Designing a minibinder against a mycobacterial ATPase domain

The target is a histidine kinase/HSP90-like ATPase domain-containing protein from Mycobacteriaceae. The binder site spans an exposed strand edge and the neighboring helices and loops.

Target sequence: MADSDEEMIFLDDVLVQHAGWLRLNTALSIRTDLRPTYVVGDAATLNRAVAALVDQARCNAVSAIELVVYRRDAQAVIIVRDDGPHITVANAGRMLSPERHSSLELAARIIATHGGTLAVAGSGACKNAVSVRLPSTRQSLRNSAVPNGISVGD

The starting binder has 68 residues: GKVLRIEGTVTSAEELVEVVEEALEIFRDLGLSDDDTIYLVLGERSGFRFDIILGKDGSFELIIRAPR

Here is the predicted structure of the unmutated complex.
């Protein structure tokens, strides 16, 4: 076992848990589009980063949050959208400023440690979104080759 | 659509706002269309970078790139 804390993390499972919590603990309408998506990394800190994205949306939303995860172009993409007041560029800059020690700034540092990026979108016709892009590991997520019997769905 | 790339530096979130406001004036002055974008690449003194993808309607995506 390697000394690193790295492990395979199924981001769709992480977001399902957040959706469940939101549905139980808020009056918000929660929409999801959670496709099987995994990354390799530190589960504890990645969970903390995802929680920060969700908490930002929870605090800003008026009635609805959408949680999206999918893989595209060798990247895992997480998008958390809300229907609250438009995030201004000034507020986005302050949220991500290193001097603020905000939970979203911490999330950005965690994501960067995993080789990814965090982005905030708002204003105009765009709905509010906080998104994360992470390298999708090239290590096989299908377990090893089937050495003996063949059991596809076992 | 066309992408107009602008590079610069900022020292604070207040400067970030000023740069974006100036970029939106460029949209107007150049008559860019709805599918055109301005891409701002802004270095920050602490080693962070802000990339801003800016649309004609004022929509934006701010991407932070932490040092290291």

Its fourth strand pairs with target L118, V120 and G122 through backbone hydrogen bonds, while its first helix rests on target V89 and A90. Structures and effects alike are computed, not measured, and come from comparing predicted interfaces. Each trial mutates the best design so far.

What does F60->W do in the binder's fourth strand? Computed binding stays about level. Tryptophan keeps phenylalanine's contacts around target I87, V89 and A121 and adds V120, but binder E61 loses its salt bridge to target R133. The larger ring seems to fit without a net benefit, and F60 stays.

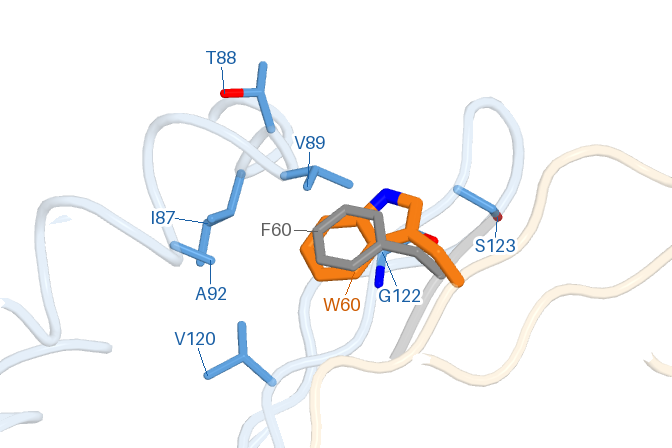
F60->W near target I87, V89 and V120, with the old side chain gray, the new one orange and target residues blue. Throughout, dashed lines are the polar contacts of just the one model drawn; only those that persist from model to model count as bonds in the text.

How does F60->Y fare? The predicted effect is again neutral. Tyrosine hydrogen-bonds to the backbone of target I87 and reaches V120, but leaves A92. These aromatic rings appear interchangeable here, and the starting design stands.

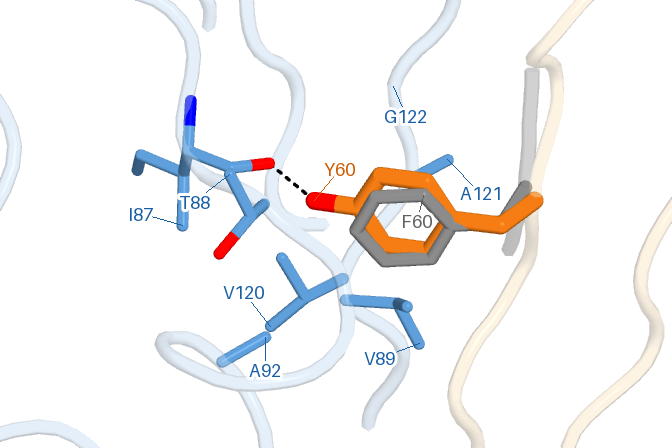
F60->Y with target I87, A92 and V120.

What follows from A66->L, in the loop after that strand? It is expected to help greatly and is kept. Alanine only grazed target A112, whereas leucine lies against R109, whose long side chain offers some nonpolar surface. Binder A13 and F50 also meet target G93. The added packing may outweigh the losses, which include binder I64's backbone bond to target L118.

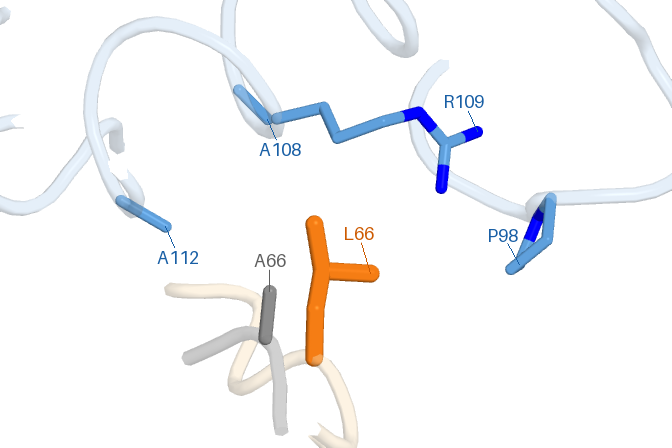
A66->L beside target R109 and A112.

What about F48->L/R65->K/L66->P, spanning the third strand, fourth strand and final loop? Computed binding goes up, and all three are carried forward. The binder shifts: position 48 moves from target P98 to R109, K65 settles against target T117, and position 66 trades R109 for A112. Binder R45 gains a salt bridge to target E99, while binder S46 touches P98 and bonds to R109 through its backbone. No single mutation can take the credit.

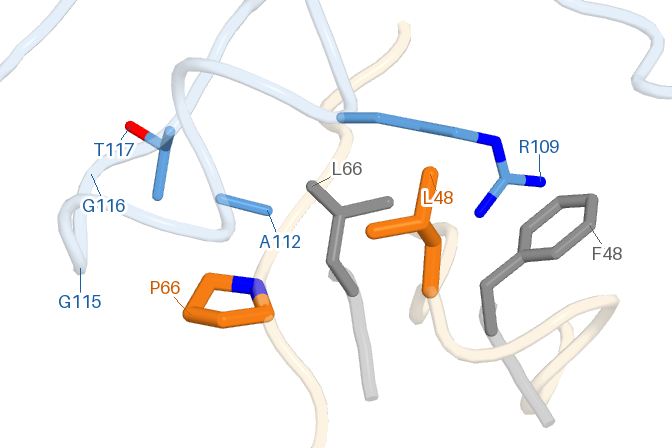
L66->P and F48->L near target R109 and A112, with the old binder laid onto the new pose.

How does V20->S affect the first helix? The design becomes a poorer predicted binder. Valine sat against target V89, which the smaller, polar serine hardly reaches. Losing this hydrophobic pairing probably explains the drop, and V20 remains.

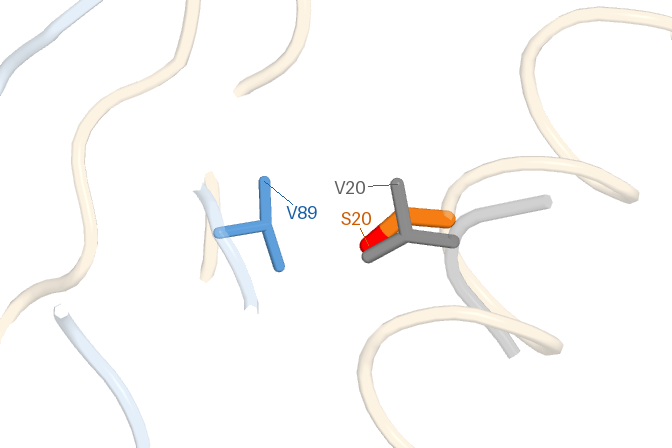
V20->S opposite target V89.

What happens with I64->A in the fourth strand? The predicted effect is positive, and alanine is adopted. Isoleucine's contacts with target L96 and A108 vanish, but the backbone bond to L118, present in the best design so far, survives. Binder F50, F60 and I63 gain contacts with target L96, A121 and T117, respectively. A smaller side chain may let the sheet settle more snugly.

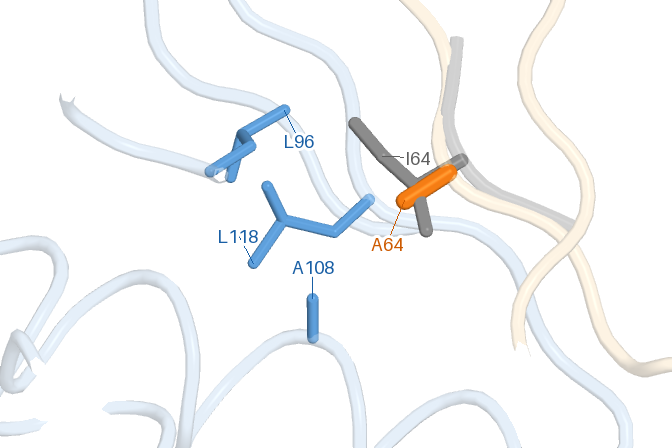
I64->A with target L96, A108 and L118.

How does R45->P/L48->F/E61->K, with mutations in three strands, compare? By the model, it is far less likely to bind and is dropped. Proline forfeits arginine's hold on target P98 and E99, position 48 swings from target R109 to P98, and K61 brings a positive charge near target R133. Binder S46 also loses its contacts. The missing salt bridge and the repulsion could both contribute.

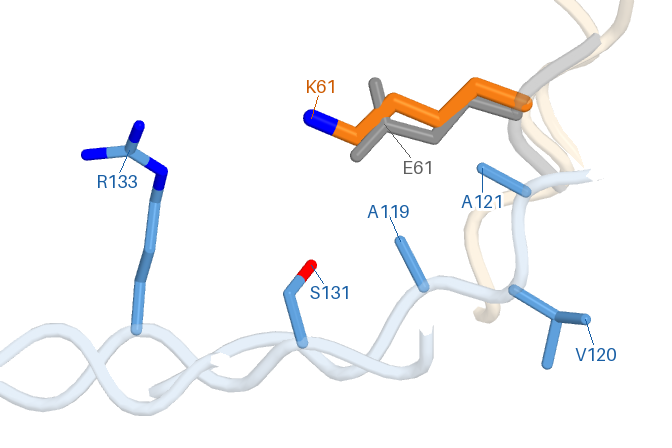
E61->K near target A119, A121 and R133.

What comes of F50->W/L62->Y/P66->Q? Computed binding falls sharply, so none is kept. In the binder's sheet, W50 still touches target L96, and Y62 adds G93 to leucine's contacts with A92 and L96. In the loop, Q66 retains target A112 but loses G115. Binder L16 leaves target V89, and binder R45's salt bridge breaks. The bulkier rings may disturb the fit, though their role is not isolated.

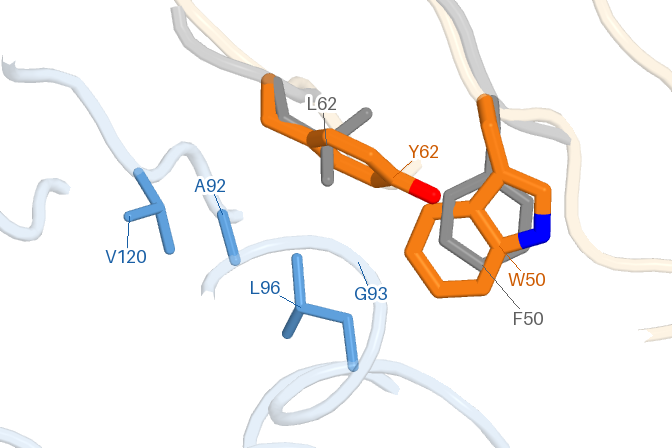
L62->Y and F50->W with target A92, G93 and L96.

And F50->Y alone, in the third strand? It makes little predicted difference. A hydrogen bond to the backbone of target L96 replaces phenylalanine's packing against that residue, apparently an even trade. F50 is retained.

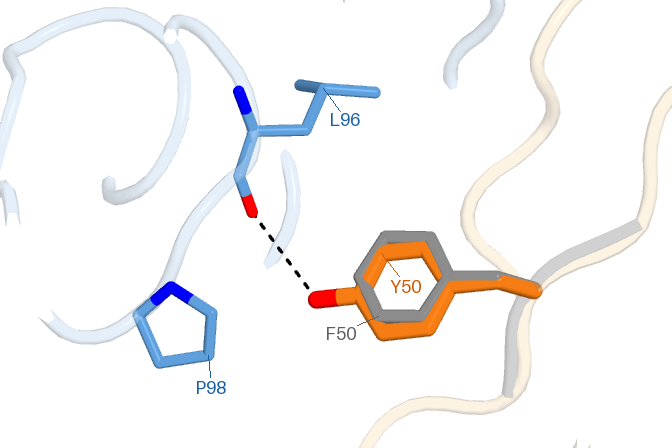
F50->Y near target L96 and P98.

What is the effect of S46->N/L48->Q/K65->E? It is expected to hurt badly, and the set is discarded. Loop residue N46 loses serine's contacts with target P98 and R109, Q48 moves from R109 to P98, and E65 lets go of target T117. Binder R45's salt bridge disappears, and binder E44 approaches the like-charged target E99. Several supports go together, so the cause cannot be narrowed down.

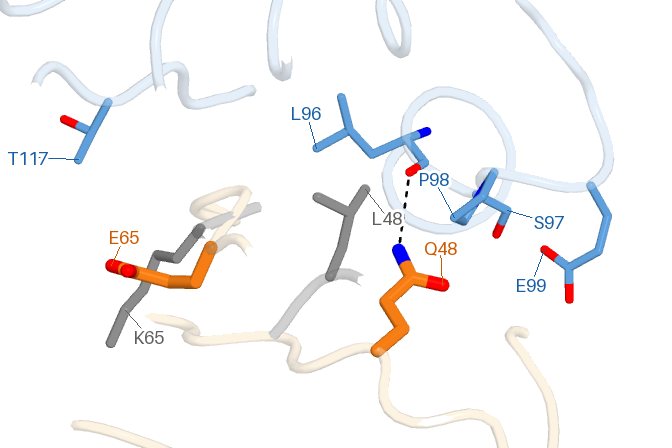
L48->Q and K65->E near target P98, E99 and T117, with the old binder laid onto the new pose.

What does A13->D/L16->F/E18->R do in the first helix? The result is a better predicted binder, and all three are kept. Where alanine only brushed the target, D13 hydrogen-bonds to S97, bonds to E99 through its backbone and forms a salt bridge with R100, which may offset E99's nearby negative charge. F16 adds target G93 to leucine's contact with V89. Position 18 makes no lasting contact before or after. Binder F50 moves from target L96 to P98.

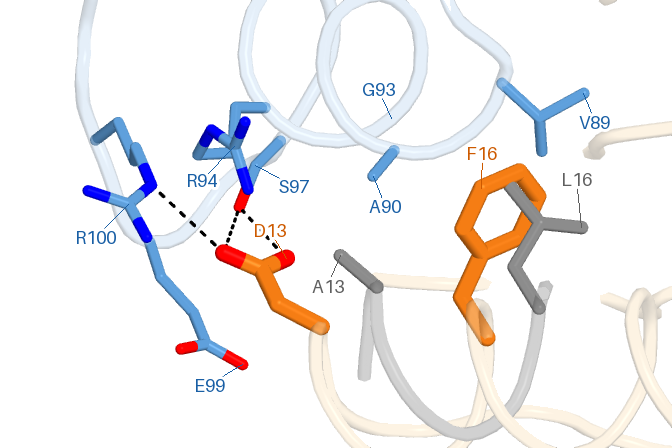
A13->D and L16->F with target V89, G93, S97, E99 and R100.

Where does F16->I/S46->E/A64->F lead? The predicted effect is strongly negative, and the set is dropped. I16 loses the ring's contacts with target V89 and G93, although E46 gains a salt bridge to target R109. F64 reaches target L96, while binder L62 loses that contact. Crowding at position 64 would fit the earlier gain with alanine, but the loss at 16 may matter too.

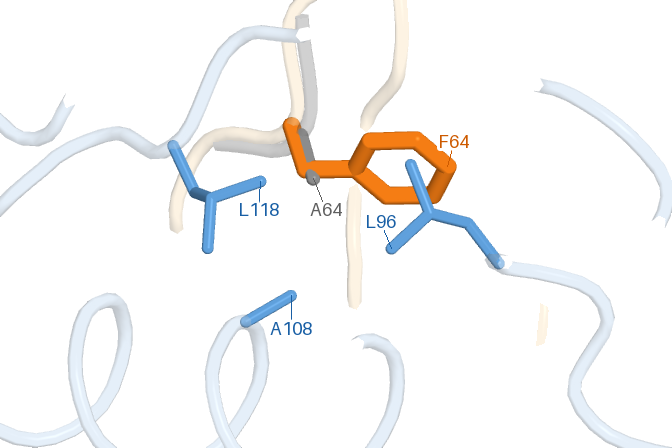
A64->F with target L96, A108 and L118.

What if D13->A is made alone? Computed binding goes down steeply, so aspartate stays. Alanine merely skims target G93 and S97, giving up the polar links to S97, E99 and R100. Binder F16 also slips off target V89. With only position 13 changed, this suggests that aspartate anchors the helix to the target loop.

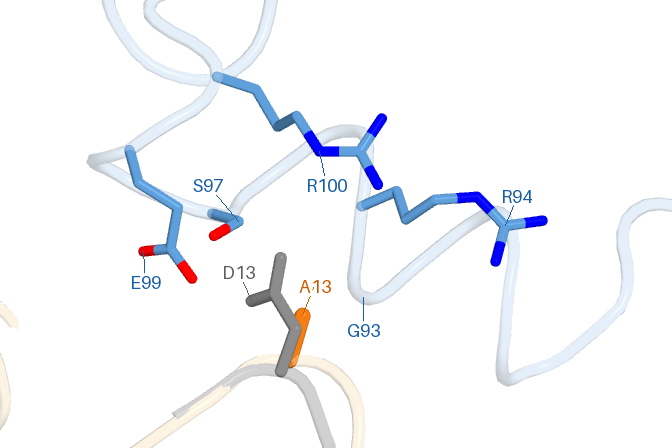
D13->A near target S97, E99 and R100.

How does F50->E turn out? It is expected to hurt and is not kept. The ring lay against target P98, whereas glutamate only grazes L96. Binder R45 loses its salt bridge despite finding other contacts, and binder V17 leaves target A90. Given the result with tyrosine, this spot seems to suit a ring better than a negative charge.

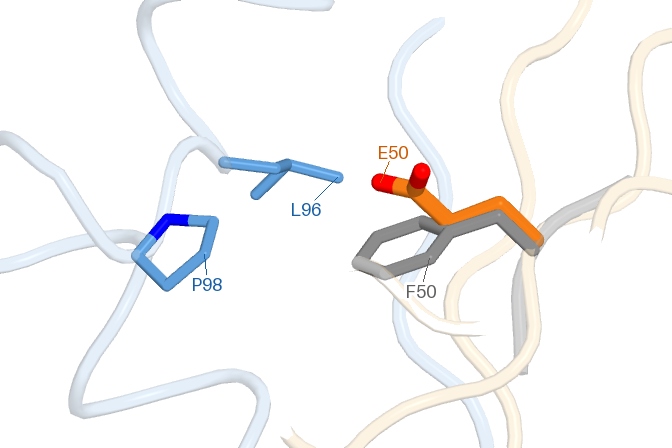
F50->E beside target L96 and P98.

What does K65->R do at the end of the fourth strand? Predicted binding is essentially unchanged. Both long, positive side chains lie against target T117, so either appears to serve. Lysine stays.

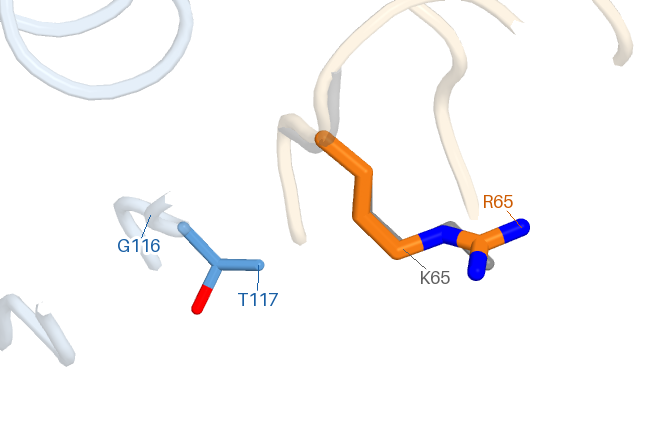
K65->R with target G116 and T117.

What results from R45->E/L48->F/I63->K? This is a much poorer predicted binder and is set aside. E45 loses target P98 and E99, plausibly because an acid now replaces E99's positive partner. F48 leaves target R109 for G93 and L96 through P98, while K63 keeps isoleucine's contact with target T117. Binder S46 and F50 both lose P98, so F48's broader contact may come at its neighbors' expense.

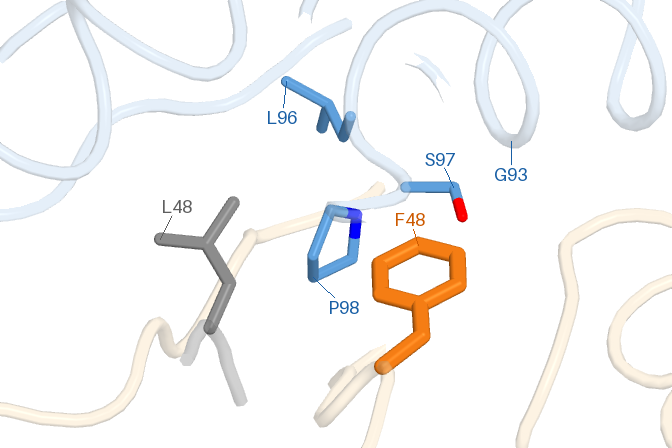
L48->F with target G93, L96, S97 and P98, with the old binder laid onto the new pose.

The best design overall carries A13->D/L16->F/E18->R/F48->L/I64->A/R65->K/A66->P. It is a far better predicted binder than the start, with a confidently modelled interface.

Final sequence: GKVLRIEGTVTSDEEFVRVVEEALEIFRDLGLSDDDTIYLVLGERSGLRFDIILGKDGSFELIAKPPR

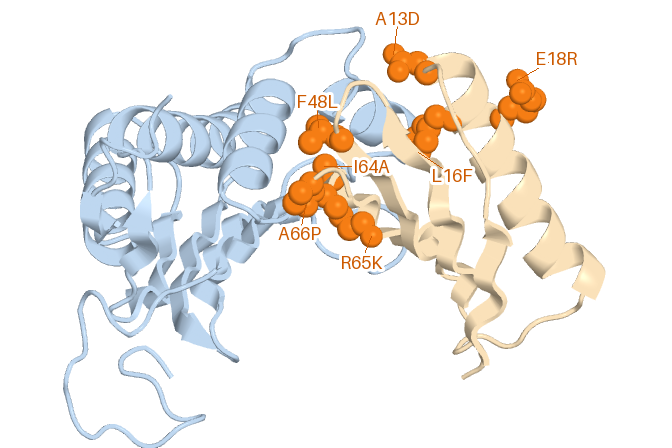
The final complex, with the target pale blue, the binder pale orange and side chains that differ from the start as orange spheres.

The predictions favor a binder strand paired with target L118, V120 and G122, carrying an aromatic ring at binder position 60 and a small side chain at 64. On the binder's helix, they favor aspartate at 13 for target S97 and R100, and valine at 20 against target V89, alongside F16. Phenylalanine or tyrosine suits binder position 50, near target L96 and P98, and lysine or arginine suits 65, against target T117. Binder R45, S46, L48, L62 and P66 complete the favored interface, though their support comes from combined mutations.

The predictions argue against alanine at binder position 13, serine at 20 and glutamate at 50. More tentatively, they discourage bulk at 64 and any change that breaks binder R45's salt bridge with target E99.